# An antibody interface on a bacterial dehydratase

A loop phenylalanine, set among arginines, marks this site on bacterial beta-hydroxyacyl-ACP dehydratase. The binder is an antibody Fv, numbered sequentially along each chain. All structures and binding outcomes here come from computation rather than experiment.

Target sequence: MRFVFVDRVLDLEPGRAIETIKSVSASEDVFADHFPGFPILPGALIVEAFDQAARLLIAESHGFMRGGRLVRLTRAAFRRFVRPGDQLRVRCERRGEGWTVVAGATVDGERVATATLEYALEDGPADGFAGLARELRSVPAALARRVPA

Starting design: VH: QVQLVQSGAEVKKPGSSVKVSCKASGGSVRTLIIGWVRQAPGQGLEWVGSVQPMIGKTNYARKFQGRVTITADKSSNIAYMELTSLRFEDTAVYYCARLEMHIPFGDPPRIHYTIDVWGQGTTVTVSS VL: QSALTQPPSASGSPGQSVTISCTGTYNYLGDGHSVSWYQQHAGKVPKLMIFETTERASGVPDRFSGSKSGNTASLTVSGLQAEDEADYYCSSWDETHEENVFGGGTKLTVL

The predicted pose of the binder on its target:
């Protein structure tokens, strides 16, 4: 079964930003195995949600002809643990001309985590996000573009 | 926004114990990382220890090992620091704090904790 | 003595720059270690100024800057103002013993 940390895309500005939401469930309370070398277990789910949201932004920004490969996580900060029942709202924003992404997560309007992720672009289909790409295409255009064009 | 409100000042005799409370609002103590820092009169800041209630982890500074117990009660949303076998040099202001965990991914990456919310402090005076 | 060594005092006139040093062993300030700086006005609770060696906390003016070279971290306050008069503490995390360590503090006086 594919492990997905994006339930819905709330907003997307190609080349600039994405906002997603994830409902945290009890089945996701074991996080240690998903990011080898990440030293803090409560943060692993959040960082994976950041990575998936950022890679969706990159793929959508390139018409799914190119994808992002995470090459560096330069910093992360965590103010609290998330728990089952939290609605994890993720916003990723591109900084500069490369694909450096500044990500933040909120629960009930309070920021709970931030990170900076750096990506290398890869040519070809964004095959690593096939399930998320199908989910993104199924979201109505009006819902996917809540920010004025 | 998380706020931390501490119990009032205490006057204690040597050899007794003190239990300082720290009530959280605007967040659940269960999901926080709560630390304790003290400051003796005219002196600098000194680490006492911390608790991470969600994962059941407690840490005590070596200086206080064996004399300090740090706990959290999620039902009341209160964290506690208890210091036993009090001495005159334990006279200090005791702060509870919310910690923020930072992972600056250098080579090697190293965890760092900062204090981004402070309680107002609780003065503990140890005197005969 | 503190594991991190700071000068006990520093001073400068309004508009000048002052640098406060924080020196420790490699295990506290060497490669990969982060330093935080806290400001404490008399009778007040401390406030985070700098984290991750160089990053300003939210709301901290850009005249406060942090750096580290070798086993010495520095807090520089440029364009000194009267409200900068306070005690300043450096801090690092001891991963071996899982505790914050603080410098002894530096009292900054604005002349």

## CDR-H1 and CDR-H3

Problem: Should I expect heavy-chain p.Ile33Met + p.Pro109Tyr to leave binding intact, or change it?

Solution: Change it, much for the better, the prediction says. Ile33 only grazes target Phe81, whereas the longer, flexible methionine lies against target Pro42, Arg79 and Phe81. Tyr109 reaches target Phe38, where proline had no stable contact. Both add packing, so this variant alone cannot assign the credit. It becomes the running best.

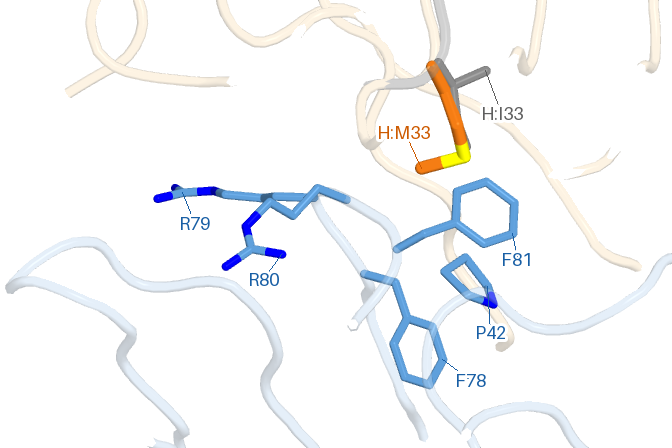
Heavy-chain p.Ile33Met, old side chain gray and new orange, with target Pro42, Arg79 and Phe81 in blue. Throughout, dashed lines are the polar contacts of just the one model drawn; only those that persist from model to model count as bonds in the text.

Problem: Classify the predicted effect of heavy-chain p.Pro104Asn on affinity: enhancing, neutral, or detrimental?

Solution: Enhancing. Both residues merely brush target Thr74 and Arg75, so contacts do not explain the gain. Removing proline may let the loop settle more easily along the target strand. The substitution is carried forward.

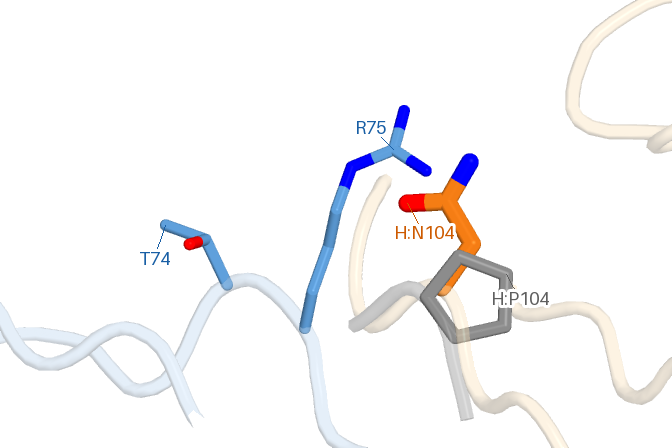
Heavy-chain p.Pro104Asn with target Thr74 and Arg75.

Problem: Is the heavy-chain p.Ile103Arg variant predicted to bind worse than the running best?

Solution: Yes, far worse. Ile103 rests against target Pro39 and Phe78 and shares a backbone hydrogen bond with target Ala76. The variant cannot be placed reliably, leaving its contacts unknown, but a long, charged side chain probably suits this nonpolar patch poorly. Ile103 stays.

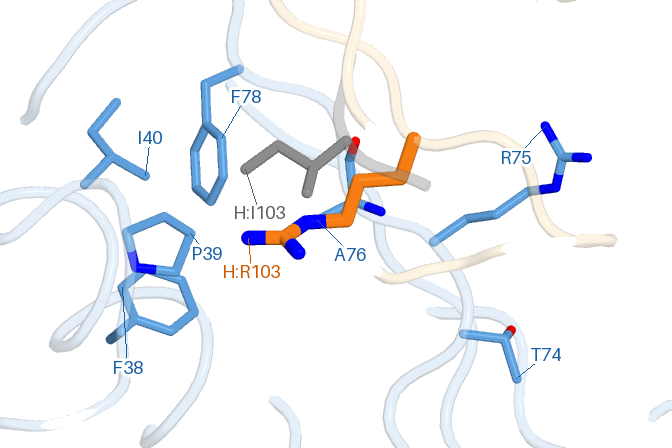
Heavy-chain p.Ile103Arg, laid onto the earlier pose, with target Pro39, Ala76 and Phe78.

Problem: Should I expect heavy-chain p.Phe105Tyr to preserve binding, or change it?

Solution: Change it, for the worse, as modelled. Phe105 nestles against target Phe38 and Leu73 through Ala76. Tyrosine keeps the backbone hydrogen bond to target Thr74 but trades target Phe38 and Ala76 for Pro39 and Leu41, perhaps shifting to accommodate its hydroxyl. Heavy-chain Glu100 also loses target Ala77. Phe105 stays.

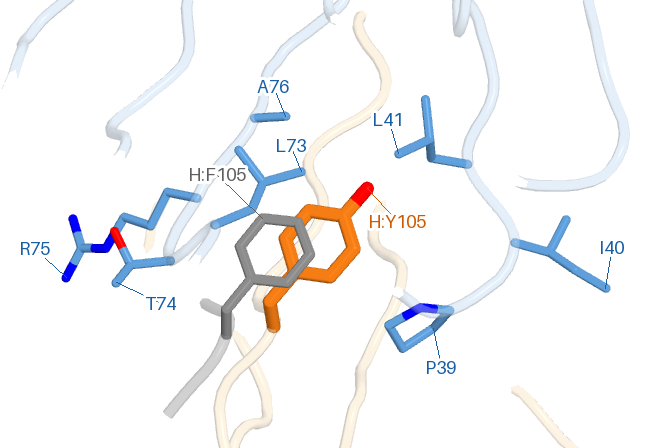
Heavy-chain p.Phe105Tyr with target Pro39, Leu41, Leu73 and Thr74.

Problem: Is the computed effect of heavy-chain p.Leu99Ser on affinity enhancing, neutral, or detrimental?

Solution: Detrimental. Leucine just skims target Phe78 and Arg79, and serine only the latter, which explains little. Leucine may instead support the shape of CDR-H3, and it is retained.

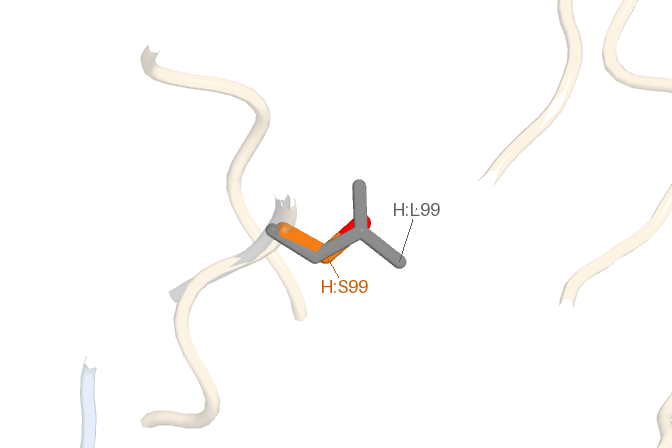
Heavy-chain p.Leu99Ser, with no target residue near enough to draw.

## CDR-H2

Problem: Is the heavy-chain p.Met54Ile variant expected to bind worse than the running best?

Solution: Yes, worse. Met54 spans target Phe31 and Phe81, while isoleucine meets only Phe81, probably because it is shorter and branched. Heavy-chain Thr31 and Ile55 also lose target Arg80 and Phe81, respectively. Met54 stays.

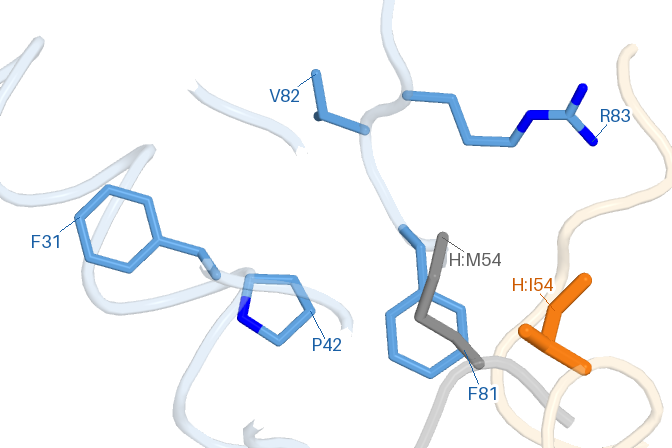
Heavy-chain p.Met54Ile with target Phe31 and Phe81.

## CDR-H3 and CDR-L2 along the target strand

Problem: Should I expect heavy-chain p.Phe105Asn to leave binding intact, or change it?

Solution: Change it, for the worse, in the prediction. Asparagine keeps the backbone bond to target Thr74 and touches target Arg72, but gives up the ring's contacts with target Phe38, Leu73, Arg75 and Ala76. Gains elsewhere, including heavy-chain Ile103 against target Leu41, apparently cannot replace that packing. The variant is dropped.

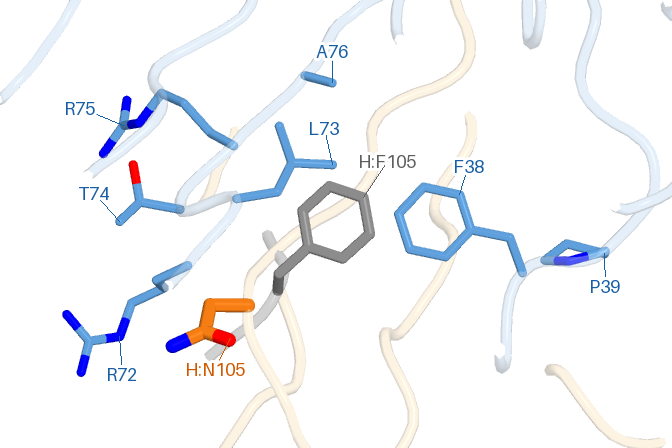
Heavy-chain p.Phe105Asn with target Phe38, Arg72, Leu73 and Thr74.

Problem: Classify the predicted effect of heavy-chain p.Glu100Asp + light-chain p.Glu52Lys on affinity: enhancing, neutral, or detrimental?

Solution: Strongly detrimental. Heavy-chain Glu100 forms a salt bridge with target Arg79, and light-chain Glu52 with target Arg75. No trustworthy pose emerges for the variant. Aspartate might fall short and lysine might be repelled, but their effects cannot be separated. Both glutamates stay.

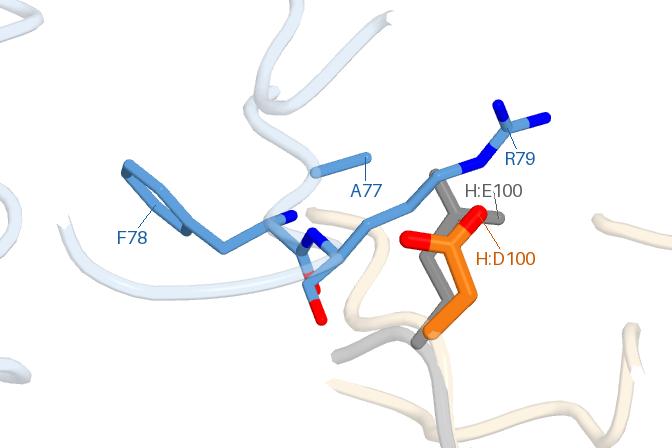
Heavy-chain p.Glu100Asp, laid onto the earlier pose, with target Ala77, Phe78 and Arg79.

Problem: Is the heavy-chain p.His102Arg variant predicted to bind worse than the running best?

Solution: Yes, much worse. Both residues contact target Ala77, but arginine brings a positive charge close to target Arg111, making repulsion a likely cause. His102 stays.

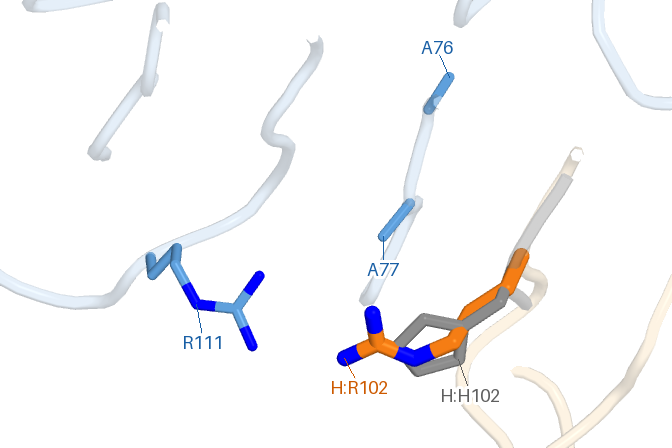
Heavy-chain p.His102Arg with target Ala77 and Arg111.

Problem: Should I expect heavy-chain p.Arg98His + p.Glu100Asn to preserve binding, or change it?

Solution: Predicted binding changes for the worse. His98 removes a like charge beside target Arg79 and hydrogen bonds to its backbone. However, two salt bridges disappear, from Arg98 to target Glu110 and from Glu100 to target Arg79, along with some packing. These losses plausibly outweigh the relief, though neither substitution is isolated. Neither is kept.

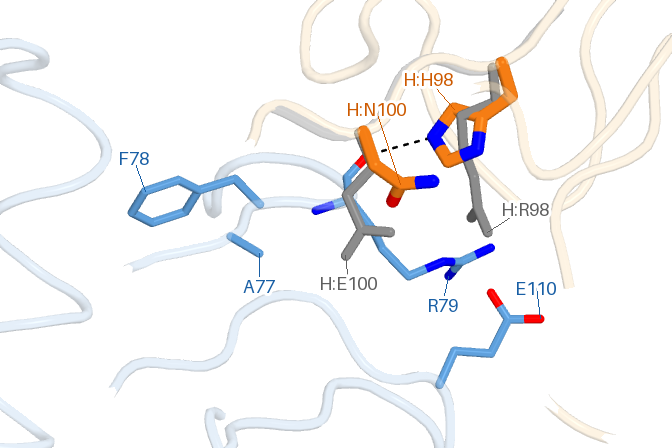
Heavy-chain p.Arg98His + p.Glu100Asn with target Ala77, Arg79 and Glu110.

## The flank of CDR-H3

Problem: Classify the modelled effect of heavy-chain p.Tyr109Lys on affinity: enhancing, neutral, or detrimental?

Solution: Neutral. Tyrosine here leans on target Pro39, while lysine finds no lasting partner, suggesting that the ring contributes little. The running best keeps Tyr109.

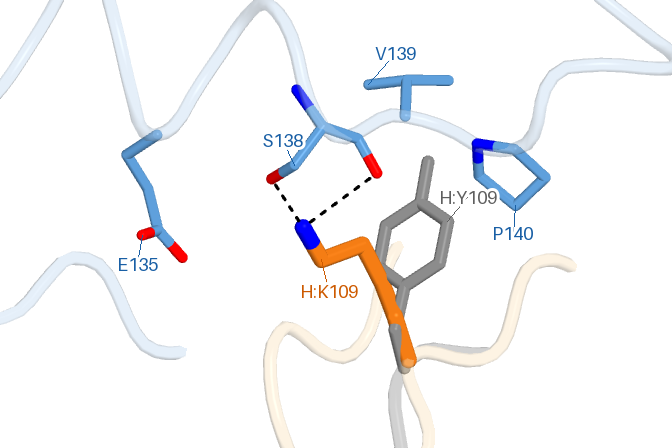
Heavy-chain p.Tyr109Lys, the old binder laid onto the new pose, with target Glu135, Ser138, Val139 and Pro140.

## CDR-H1 and the interface edges

Problem: Is the heavy-chain p.Ser28Ala variant expected to bind worse than the running best?

Solution: No, better. Serine hydrogen bonds to target Arg83, which alanine scarcely reaches, while heavy-chain Gln52 gains contact with target Phe81. The hydrogen bond may be worth little in competition with water, but the contacts do not clearly explain the gain. This variant becomes the running best.

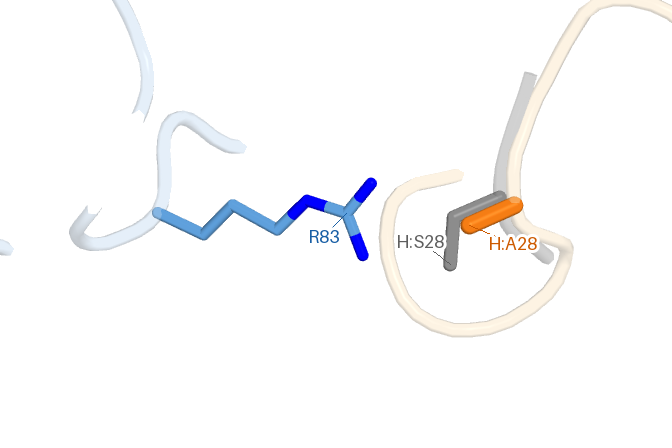
Heavy-chain p.Ser28Ala with target Arg83.

Problem: Should I expect heavy-chain p.Tyr109Pro to leave binding intact, or change it?

Solution: Leave it intact, as computed. Restoring proline removes the contact with target Phe38, while light-chain Glu55 gains a salt bridge to target Arg75. This points to heavy-chain Met33 as the likely source of the first variant's gain. Tyr109 remains in the running best.

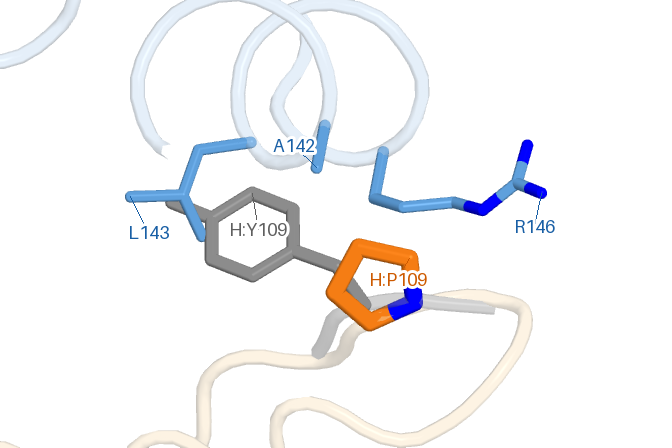
Heavy-chain p.Tyr109Pro, the old binder laid onto the new pose, with target Ala142, Leu143 and Arg146.

Problem: Is the predicted effect of heavy-chain p.Arg30Glu on affinity enhancing, neutral, or detrimental?

Solution: Neutral. Arg30 has no stable target contact, and glutamate adds a salt bridge to target Arg83. Meanwhile, heavy-chain Met33, Gln52 and Met54 lose target Pro42, Phe81 and Phe31, respectively, which may cancel the benefit. Arg30 stays.

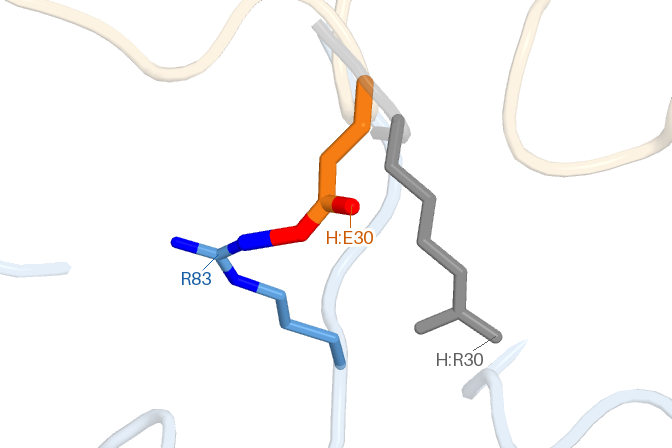
Heavy-chain p.Arg30Glu with target Arg83.

Problem: Is the heavy-chain p.Thr31Asn variant predicted to bind worse than the running best?

Solution: Yes, worse. Both residues touch target Arg80 and Arg83 and share a backbone hydrogen bond with target Phe81, but only threonine also packs against Phe81, perhaps through its methyl group. Heavy-chain Met33 loses target Pro42 and Phe81 too, and new contacts elsewhere seem not to compensate. Thr31 stays.

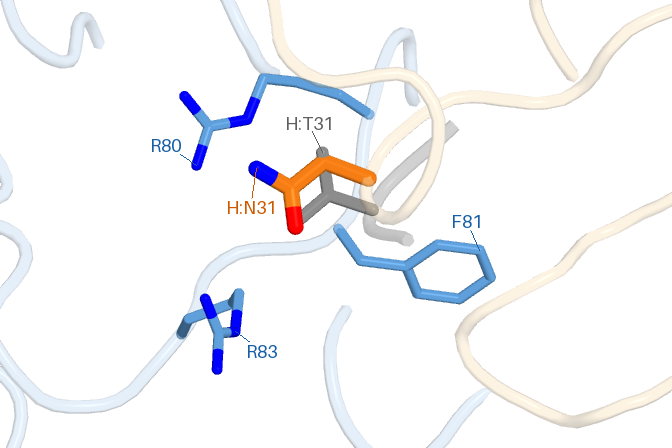
Heavy-chain p.Thr31Asn with target Arg80, Phe81 and Arg83.

## The whole interface

The overall best design carries heavy-chain p.Ser28Ala + p.Ile33Met + p.Pro104Asn + p.Pro109Tyr and is predicted to bind far better than the start.

Final design: VH: QVQLVQSGAEVKKPGSSVKVSCKASGGAVRTLMIGWVRQAPGQGLEWVGSVQPMIGKTNYARKFQGRVTITADKSSNIAYMELTSLRFEDTAVYYCARLEMHINFGDPYRIHYTIDVWGQGTTVTVSS VL: QSALTQPPSASGSPGQSVTISCTGTYNYLGDGHSVSWYQQHAGKVPKLMIFETTERASGVPDRFSGSKSGNTASLTVSGLQAEDEADYYCSSWDETHEENVFGGGTKLTVL

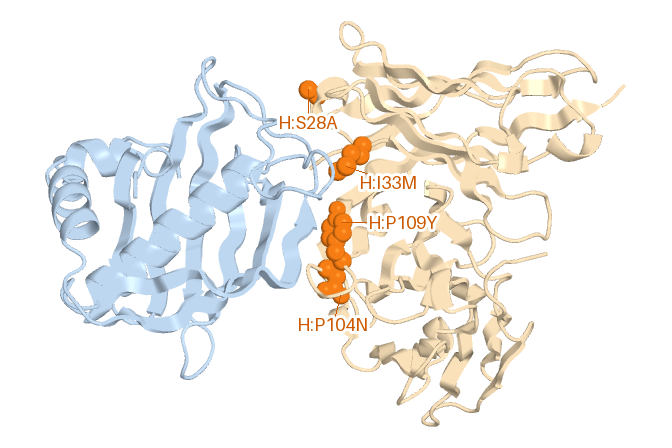
The final complex, target pale blue and binder pale orange, with side chains that differ from the start as orange spheres.

The predictions favor surrounding target Phe81 with nonpolar surface from heavy-chain Thr31, Met33, Met54 and Ile55. Flexible methionine appears preferable to isoleucine at 54, and probably at 33.

Along the target strand, they favor backbone hydrogen bonds from heavy-chain 101, 103 and 105 to target Phe78, Ala76 and Thr74, with an aliphatic side chain at 103 and phenylalanine at 105. They also favor keeping the charge pairs: heavy-chain Arg98 with target Glu110, heavy-chain Glu100 with target Arg79, and light-chain Glu52 with target Arg75.

Elsewhere on the heavy chain, Ala28, Leu99 and Asn104 are preferred despite little target contact, while positions 30 and 109 tolerate the substitutions tried. The predictions argue against arginine at heavy-chain 102 or 103, tyrosine or asparagine at 105, and asparagine at 31, and they show no benefit from a new salt bridge that comes with lost packing.